# Mutations in a nanobody against a methyltransferase type 11 domain-containing protein

The target is a methyltransferase type 11 domain-containing protein from the TACK group.

Target sequence, possibly one domain of the protein: MCNIAVIEFFHHYAEVDEFKDKVVLEIGSKYVNGSVRPFIEKFLKPKLYIGIDLEPGLYVDIVTTAEAATNIFGVNRFDVVISTEVIEHVYDWQRVINAIKEVLKPGGYIYI

Starting nanobody (VHH), numbered sequentially and not by an antibody scheme: EVQLVESGGGLVQAGGSLRLSCVASGIDHGFHRAAWYRQPPGNERDWVATIINDNTFYADSVKGRFTVSRDNAKNTLYLQMNSLEPEDTATYYCWDLDLAIWGQGTLVTVSS

The predicted pose of the binder on its target:
């Protein structure tokens, strides 16, 4: 779930060179009331954008857990990981963070 | 209107192979982003594989045994299933990620 403040943050602060031709993973990507993905894909032009969530739906390319990301994608795969509003549901945030670190390339960055 | 039709299911012995097909009908449709799901008897629908352009991703339970592919000239998505196990018994569904629509499903039964 993505609220309007997160969308506005990306509109104001995300730069083209952070995303253009980059490989992006969004954790918690299912559309509910809004999404950063249309803005990023349309205007920032990543090379590949993959959304994951626990349920099928719009903007969910793969139904899986964040913890399974390394088995699915491999290590050092993504330039950018976006994990908006996942922290509010964190019994296992350490496992989510560890999976993010594994799939993120050296020098990559995270939007939380 | 776009419709997805799966075929190729049937009865096969453990260790065998099947190839499933999903044909898209409708105006100017191609499979750019698509997935296979399966629903075992009495269970919820599980993710199997996703293809995004030329990138493929697999659930851990099928990795190395299943291959998702497409043929744009035929508007067809494929799932090649090798080394089938009784646990692969399910109704298999095609899902188009851009249109967010399901096919009607094709039954695969793997006997021991």
């Amino acid at each position: 779930m993505c609220n309007i403040a997160v969308i506005e943050f990306f509109h104001h602060y995300a730069e083209v060179d952070e995303f253009k031709d980059k490989v992006v993973l969004e954790i918690g990507s299912k559309y509910v009331n809004g999404s950063v993905r249309p803005f990023i894909e349309k205007f920032l032009k990543p090379k590949l954008y993959i959304g994951i969530d626990l349920e099928p739906g719009l903007y969910v390319d793969i139904v899986t857990t964040a913890e399974a990301a390394t088995n699915i994608f491999g290590v050092n795969r993504f330039d950018v990981v976006i994990s908006t509003e996942v922290i509010e549901h964190v019994y296992d945030w350490q496992r989510v963070i560890n999976a993010i670190k594994e799939v993120l390339k050296p020098g990559g960055y995270i939007y939380i | 209107e776009v419709q997805l039709v799966e075929s190729g299911g049937g009865l096969v012995q453990a260790g065998g192979s099947l190839r499933l097909s999903c044909v898209a009908s409708g105006i100017d449709h191609g499979f750019h982003r698509a997935a296979w799901y399966r629903q075992p008897p009495g269970n919820e629908r599980d993710w199997v594989a996703t293809i995004i352009n030329d990138n493929t991703f697999y659930a851990d339970s099928v990795k190395g045994r299943f291959t998702v592919s497409r043929d744009n000239a035929k508007n067809t998505l494929y799932l090649q299933m090798n080394s089938l196990e009784p646990e692969d018994t399910a109704t298999y569904y095609c899902w188009d990620l851009d249109l967010a629509i399901w096919g009607q499903g094709t039954l695969v039964t793997v006997s021991s």

All structures, and all judgments of whether a mutation raises, lowers or preserves binding, are computed rather than measured.

## p.Phe57Ala

In the predictions, p.Phe57Ala appears to compromise binding severely. In the starting design, Phe57 of the binder's CDR2 loop rests on a hydrophobic patch formed by target Ile50, Ile62, Ile72 and Phe73. The variant cannot be placed reliably on the target, probably because a methyl group covers too little of this patch. The starting design remains the current lead.

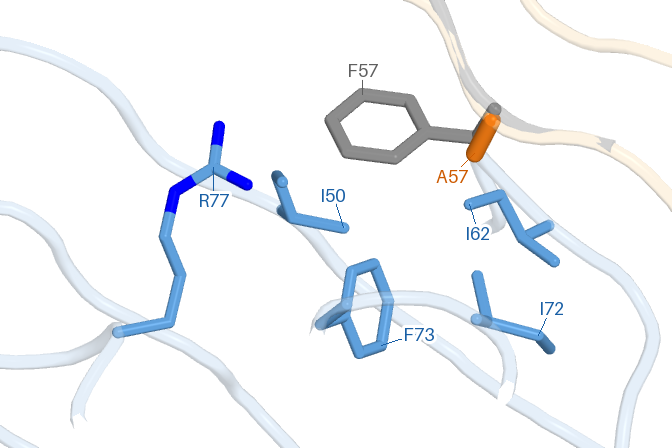
Close-up of p.Phe57Ala laid onto the earlier design's pose, with the old side chain gray, the new one orange, and target Ile50, Ile62, Ile72, Phe73 and Arg77 blue. The close-ups each come from a single predicted structure, whose polar contacts are dashed; the description keeps to bonds found in a majority of the models.

## p.Thr50Val

The predicted effect of p.Thr50Val is to reduce binding sharply. Binder Thr50, in CDR2, hydrogen-bonds to the backbone of target Asp61 and lies against target Ile62. Valine has a similar shape but no hydroxyl, and the variant yields no dependable binding mode. This suggests that the polar group matters, and threonine stays.

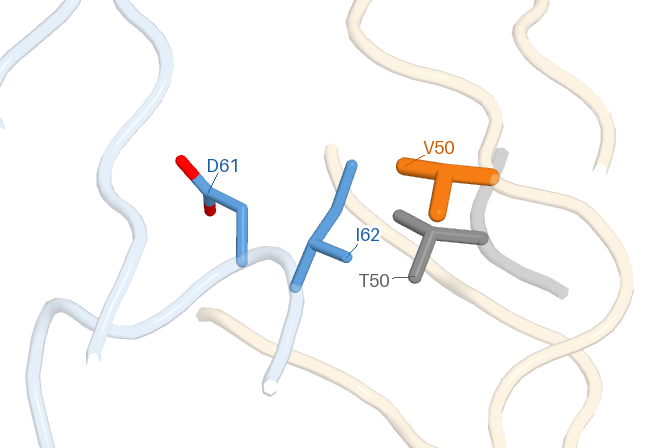
Close-up of p.Thr50Val with target Asp61 and Ile62.

## p.Phe57Met

Under p.Phe57Met, the computed affinity moves steeply downward. No convincing complex emerges, and the mutation is dropped. Methionine is hydrophobic and fairly large, but its flexible chain may be a poor substitute for a flat ring against the target's three isoleucines and Phe73.

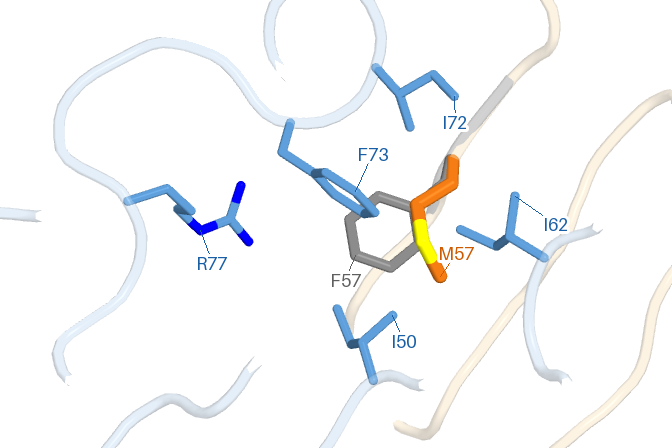
The p.Phe57Met variant laid onto the earlier design's pose, with target Ile50, Ile62, Ile72, Phe73 and Arg77.

## p.Ile52His and p.Asn55Gln

Following p.Ile52His and p.Asn55Gln, predicted binding is greatly reduced. In the binder's CDR2, Ile52 contacts target Leu48 and Asp61, while Asn55 only grazes target Leu48 and Arg77. Histidine introduces a polar ring and glutamine lengthens the amide side chain. The variant's placement is uncertain, either mutation could be responsible, and neither is kept.

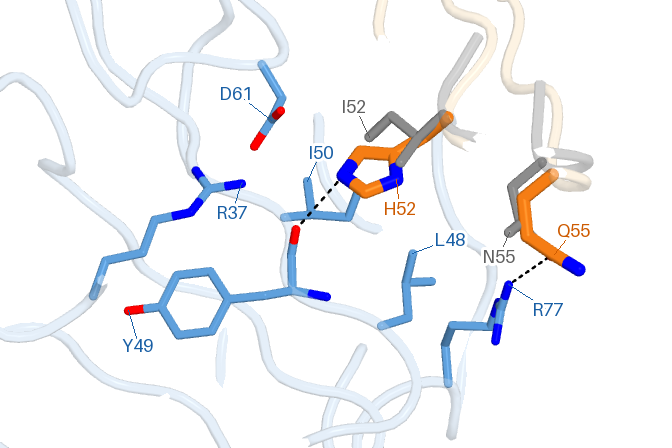
Close-up of p.Ile52His and p.Asn55Gln with target Arg37, Leu48, Tyr49, Ile50, Asp61 and Arg77.

## p.Thr50Ser

The binder is altered by p.Thr50Ser, and its modelled grip on the target loosens. Ser50 still touches target Ile62 but lacks the hydrogen bond to the Asp61 backbone. Binder Ile52 gains contacts with target Ile50 and Ile62, without making up the loss. Threonine, whose methyl group may help orient the hydroxyl, is retained.

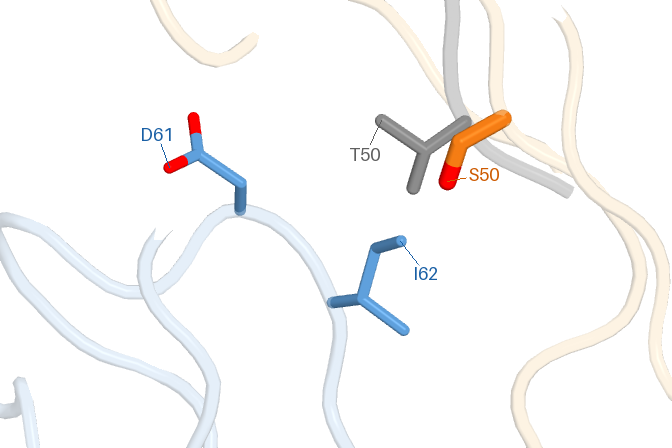
Close-up of p.Thr50Ser with target Asp61 and Ile62.

## p.Ala100Val

If p.Ala100Val is made in this binder, predicted binding goes up. Ala100, in the binder's CDR3, has no consistent contact with the target, whereas Val100 reaches Leu58 in a target loop. The larger, branched side chain plausibly adds hydrophobic packing where alanine falls short. This variant becomes the current lead.

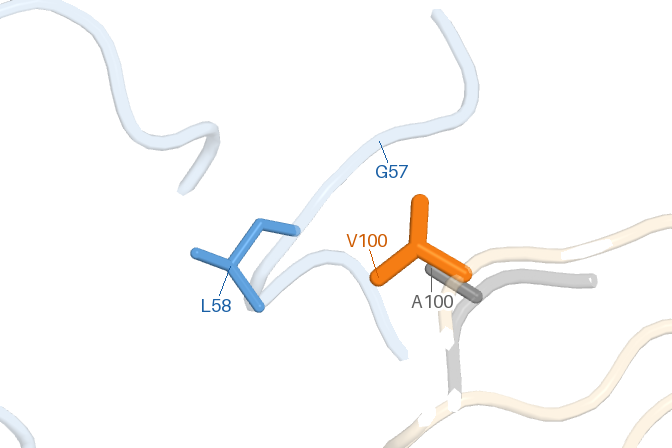
Close-up of p.Ala100Val with target Gly57 and Leu58.

## p.Ile52Val and p.Phe57Ile

By computation, p.Ile52Val with p.Phe57Ile appears to compromise binding heavily. In the current lead, Ile52 lies against target Asp61 and Phe57 covers the hydrophobic patch. Both replacements are smaller and still nonpolar, yet the variant has no well-defined position on the target and is discarded. Loss of the ring would fit the earlier results at position 57, although the two effects are not separated.

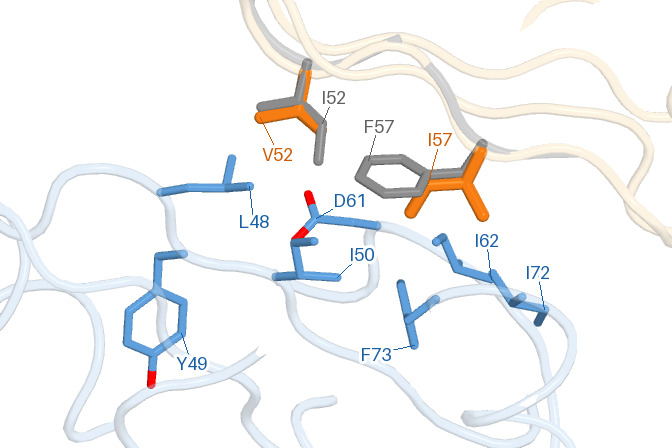
The p.Ile52Val and p.Phe57Ile variant laid onto the earlier design's pose, with target Leu48, Tyr49, Ile50, Asp61, Ile62, Ile72 and Phe73.

## p.Phe57Tyr

What p.Phe57Tyr does is reduce predicted binding. Binder Tyr57 meets the same target residues as phenylalanine: Ile50, Ile62, Ile72 and Phe73. The contacts therefore do not explain the decline, though a hydroxyl may be costly to bury on a nonpolar surface. The loss is milder than with the nonaromatic replacements, but Phe57 stays.

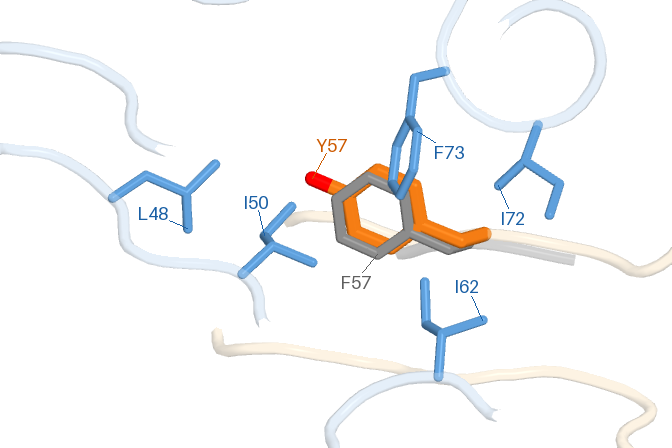
Close-up of p.Phe57Tyr with target Leu48, Ile50, Ile62, Ile72 and Phe73.

## p.His32Asp and p.Trp95Phe

Under p.His32Asp and p.Trp95Phe, the expected affinity moves upward. Binder position 32, in CDR1, makes no persistent target contact as either histidine or aspartate. In CDR3, Trp95 lies against target Gly57, while the smaller Phe95 has no regular partner on the target. The contacts do not account for the gain, and neither mutation can be credited alone. Both join Val100 in the current lead.

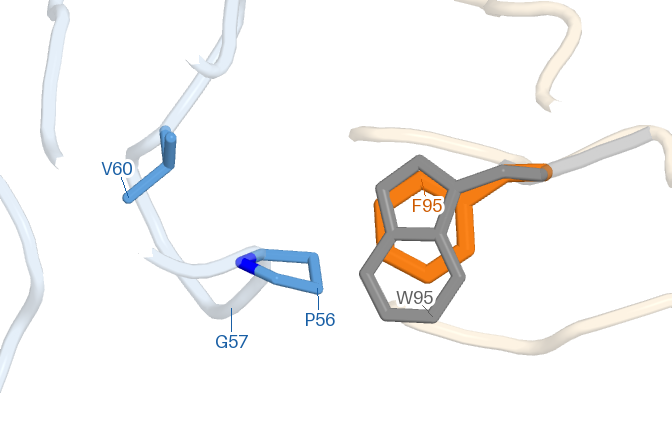
Close-up of p.Trp95Phe with target Pro56, Gly57 and Val60.

## p.Ile52Pro

Following p.Ile52Pro, modelled binding is much reduced. Binder Ile52 sits against target Leu48 and Asp61, and the proline variant gives no trustworthy complex. Proline restricts the backbone and lacks isoleucine's reach, so it may disturb both the shape of CDR2 and its packing. The current lead is unchanged.

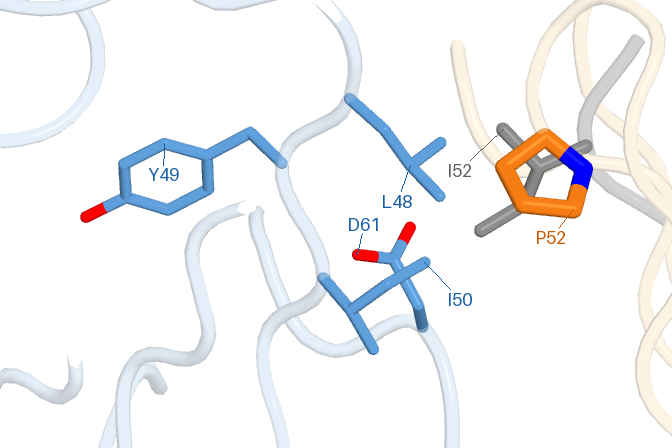
Close-up of p.Ile52Pro with target Leu48, Tyr49, Ile50 and Asp61.

## p.Leu97Met

The binder is altered by p.Leu97Met, and its predicted hold on the target weakens. This CDR3 residue touches target Asp61 as either leucine or methionine, so the contacts offer no explanation. The more flexible methionine might fit less snugly, and Leu97 is kept.

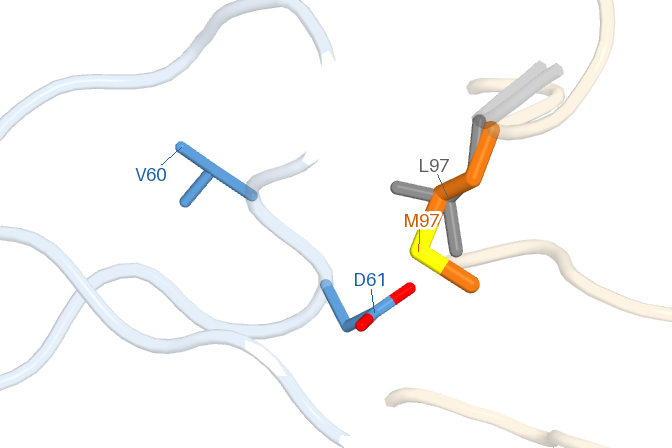
Close-up of p.Leu97Met with target Val60 and Asp61.

## p.Tyr58Phe

When p.Tyr58Phe is introduced, computed binding stays about the same. Binder position 58, in CDR2, only brushes target Ile72 with either ring, so the tyrosine hydroxyl seems to contribute little. The current lead keeps Tyr58.

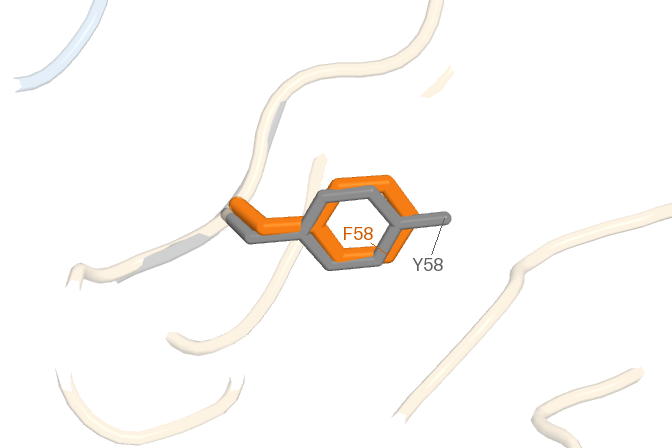
Close-up of p.Tyr58Phe, with no target residue near enough to be drawn.

## p.Arg33Asn

In the models, p.Arg33Asn appears to compromise binding severely. Arg33, in the binder's CDR1, forms a salt bridge with target Asp61 despite lying near the positively charged target Arg37. With the shorter, neutral asparagine, the binder cannot be positioned with confidence. The salt bridge probably outweighs the nearby repulsion, and arginine is retained.

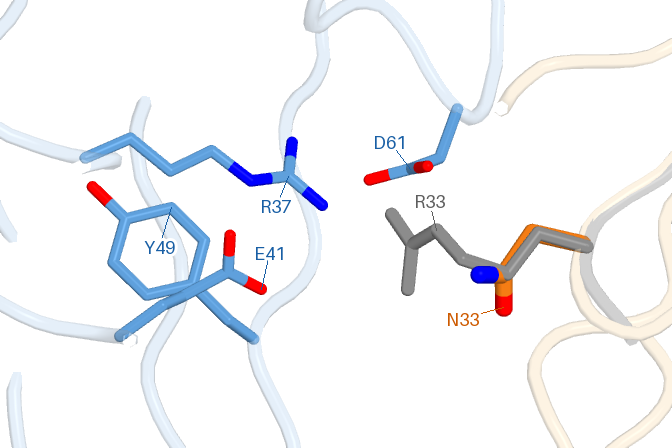
The p.Arg33Asn variant laid onto the earlier design's pose, with target Arg37, Glu41, Tyr49 and Asp61.

## p.Thr50Ser and p.Leu97Met

The joint effect of p.Thr50Ser and p.Leu97Met is a large reduction in predicted binding. Here binder Ser50 keeps the hydrogen bond to the target Asp61 backbone but loses contact with Ile62. Binder Met97 still touches Asp61, and binder Arg33 gains a salt bridge to target Glu41. Each mutation is also unfavorable alone, so their costs may add, and the pair is dropped. In both serine variants, position 50 makes only part of threonine's interactions.

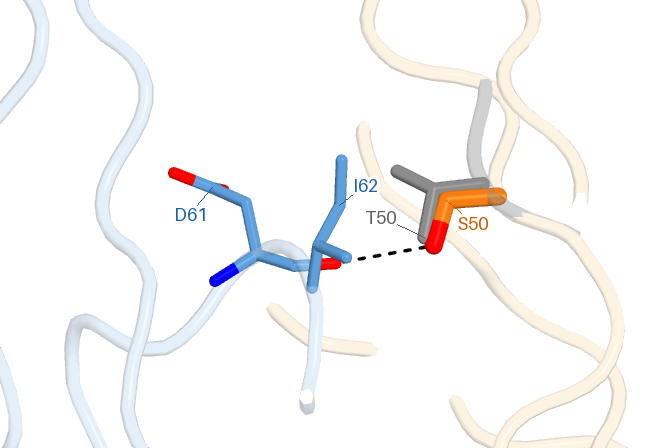
Close-up of p.Thr50Ser with target Asp61 and Ile62.

## p.Asn55Gly and p.Phe57Tyr

Under p.Asn55Gly and p.Phe57Tyr, the modelled affinity falls a long way. In the current lead, Asn55 rests on target Leu48 and Phe57 on the hydrophobic patch, whereas the variant has no reliable orientation. Tyrosine alone costs less in an earlier lead, so glycine may add to the loss by removing a side chain or loosening CDR2. Neither mutation is carried forward.

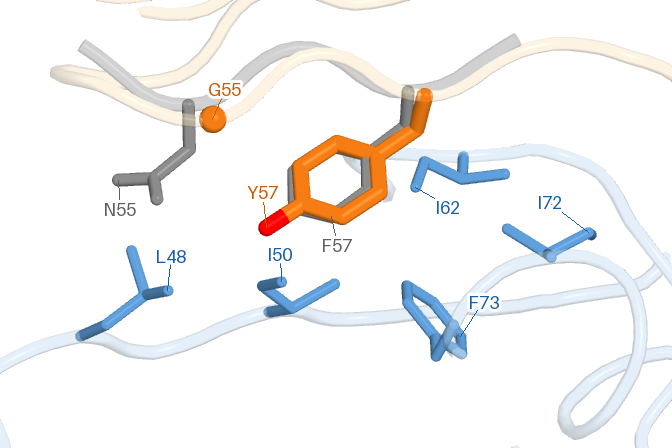
Close-up of p.Asn55Gly and p.Phe57Tyr with target Leu48, Ile50, Ile62, Ile72 and Phe73.

## p.Leu97Ile and p.Val100Leu

Following p.Leu97Ile and p.Val100Leu, expected binding is strongly reduced. Binder Ile97 preserves the contact with target Asp61, but Leu100 touches only target Gly57, where Val100 meets both Gly57 and Leu58. Elsewhere, binder Ile52 and Asn55 lose target Leu48, and binder Trp102 loses target Pro56. These conservative CDR3 mutations may shift the whole binder, though their separate effects are unknown. The current lead stands.

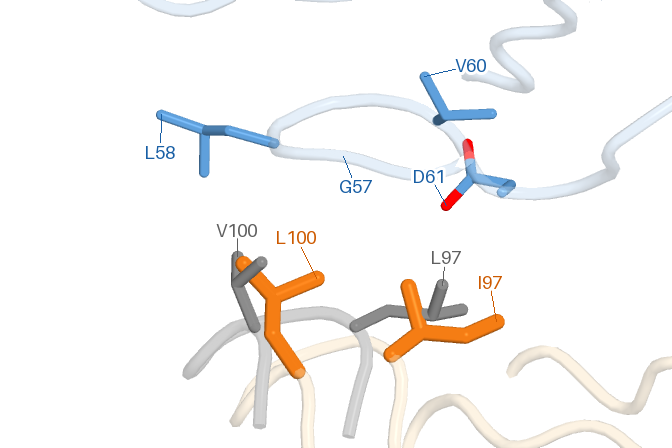
Close-up of p.Leu97Ile and p.Val100Leu with target Gly57, Leu58, Val60 and Asp61.

## p.Phe57Leu

The binder is altered by p.Phe57Leu, and its computed grip becomes far looser. No credible arrangement with the target emerges, and the mutation is rejected. Like methionine, leucine supplies hydrophobicity without a ring, which again suggests that the patch around target Phe73 needs a broad aromatic surface.

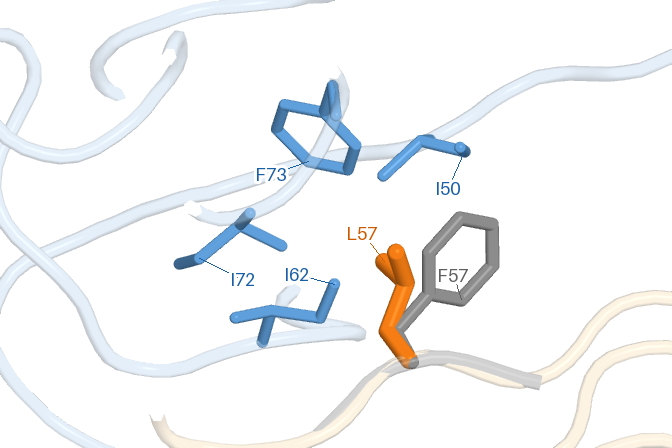
The p.Phe57Leu variant laid onto the earlier design's pose, with target Ile50, Ile62, Ile72 and Phe73.

## p.Asn55Asp and p.Val100Gly

If p.Asn55Asp and p.Val100Gly are made together, predicted binding goes down. Binder position 55 trades its contact with target Leu48 for a salt bridge to target Arg77, while binder Gly100 loses the packing against target Gly57 and Leu58. A cost from removing valine would agree with its earlier benefit, but the value of the salt bridge alone is unknown. Neither mutation is kept.

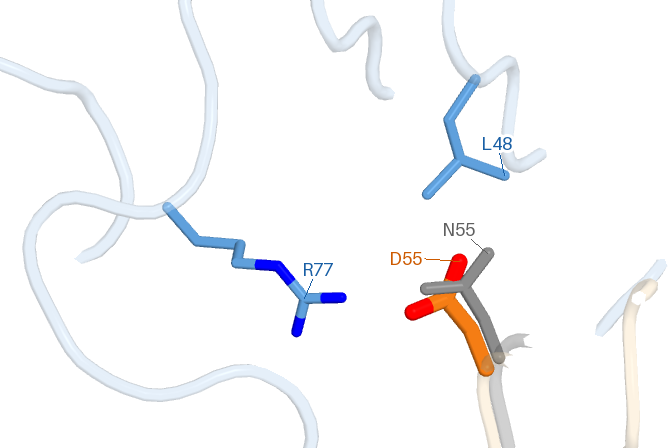
Close-up of p.Asn55Asp with target Leu48 and Arg77.

## p.Ile52Arg

According to the predictions, p.Ile52Arg appears to compromise binding greatly. Although binder Ile52 touches the acidic target Asp61 as well as Leu48, arginine here leaves the complex unresolved. A long, charged side chain may not fit a site suited to compact nonpolar packing, and Asp61 already pairs with binder Arg33. Isoleucine stays.

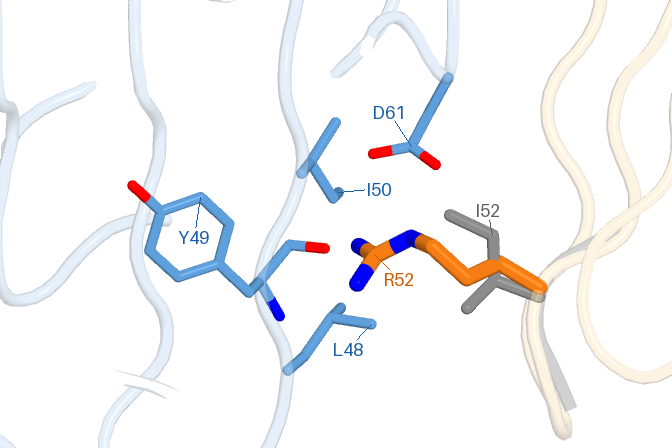
The p.Ile52Arg variant laid onto the earlier design's pose, with target Leu48, Tyr49, Ile50 and Asp61.

## The design with p.His32Asp, p.Trp95Phe and p.Ala100Val

The best design overall carries p.His32Asp, p.Trp95Phe and p.Ala100Val. It is predicted to bind far better than the starting nanobody, and its interface is modelled with moderate confidence.

Final sequence: EVQLVESGGGLVQAGGSLRLSCVASGIDHGFDRAAWYRQPPGNERDWVATIINDNTFYADSVKGRFTVSRDNAKNTLYLQMNSLEPEDTATYYCFDLDLVIWGQGTLVTVSS

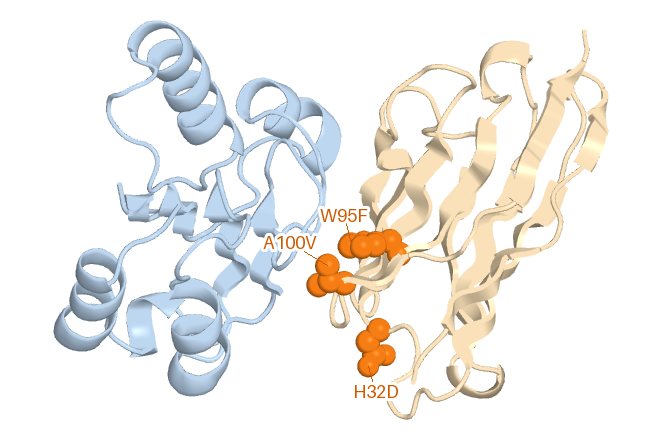
The whole final complex, with the target pale blue, the binder pale orange and the side chains that differ from the start as orange spheres.

## What this target wants from a binder

The predictions favor a binder that covers the target's Ile50, Ile62, Ile72 and Phe73 patch with phenylalanine at position 57 and engages target Asp61 from several sides. Binder Arg33 supplies the salt bridge, Thr50 combines a backbone hydrogen bond with packing on target Ile62, and Ile52 and Leu97 provide branched nonpolar surfaces. Valine at binder position 100 extends the interface to target Gly57 and Leu58. Binder Asp32 and Phe95 are favored as a pair, for reasons the contacts leave open.

The binder's framework also takes part, though these positions are untested. Tyr37 meets target Pro56 and Val63, Trp47 meets target Ile62 and Ile72, Trp102 meets target Pro56, and Lys63 hydrogen-bonds to the backbone of target Asn71. In CDR2, Asn55 contacts target Leu48 but is never varied alone, and position 58 accepts tyrosine or phenylalanine.

The predictions disfavor removing or hydroxylating the ring at binder position 57, replacing Arg33 with asparagine, and placing valine or serine at 50, proline or arginine at 52, or methionine at 97. Even close chemical relatives lower predicted binding at several of these sites, so side-chain shape appears to matter alongside hydrophobicity.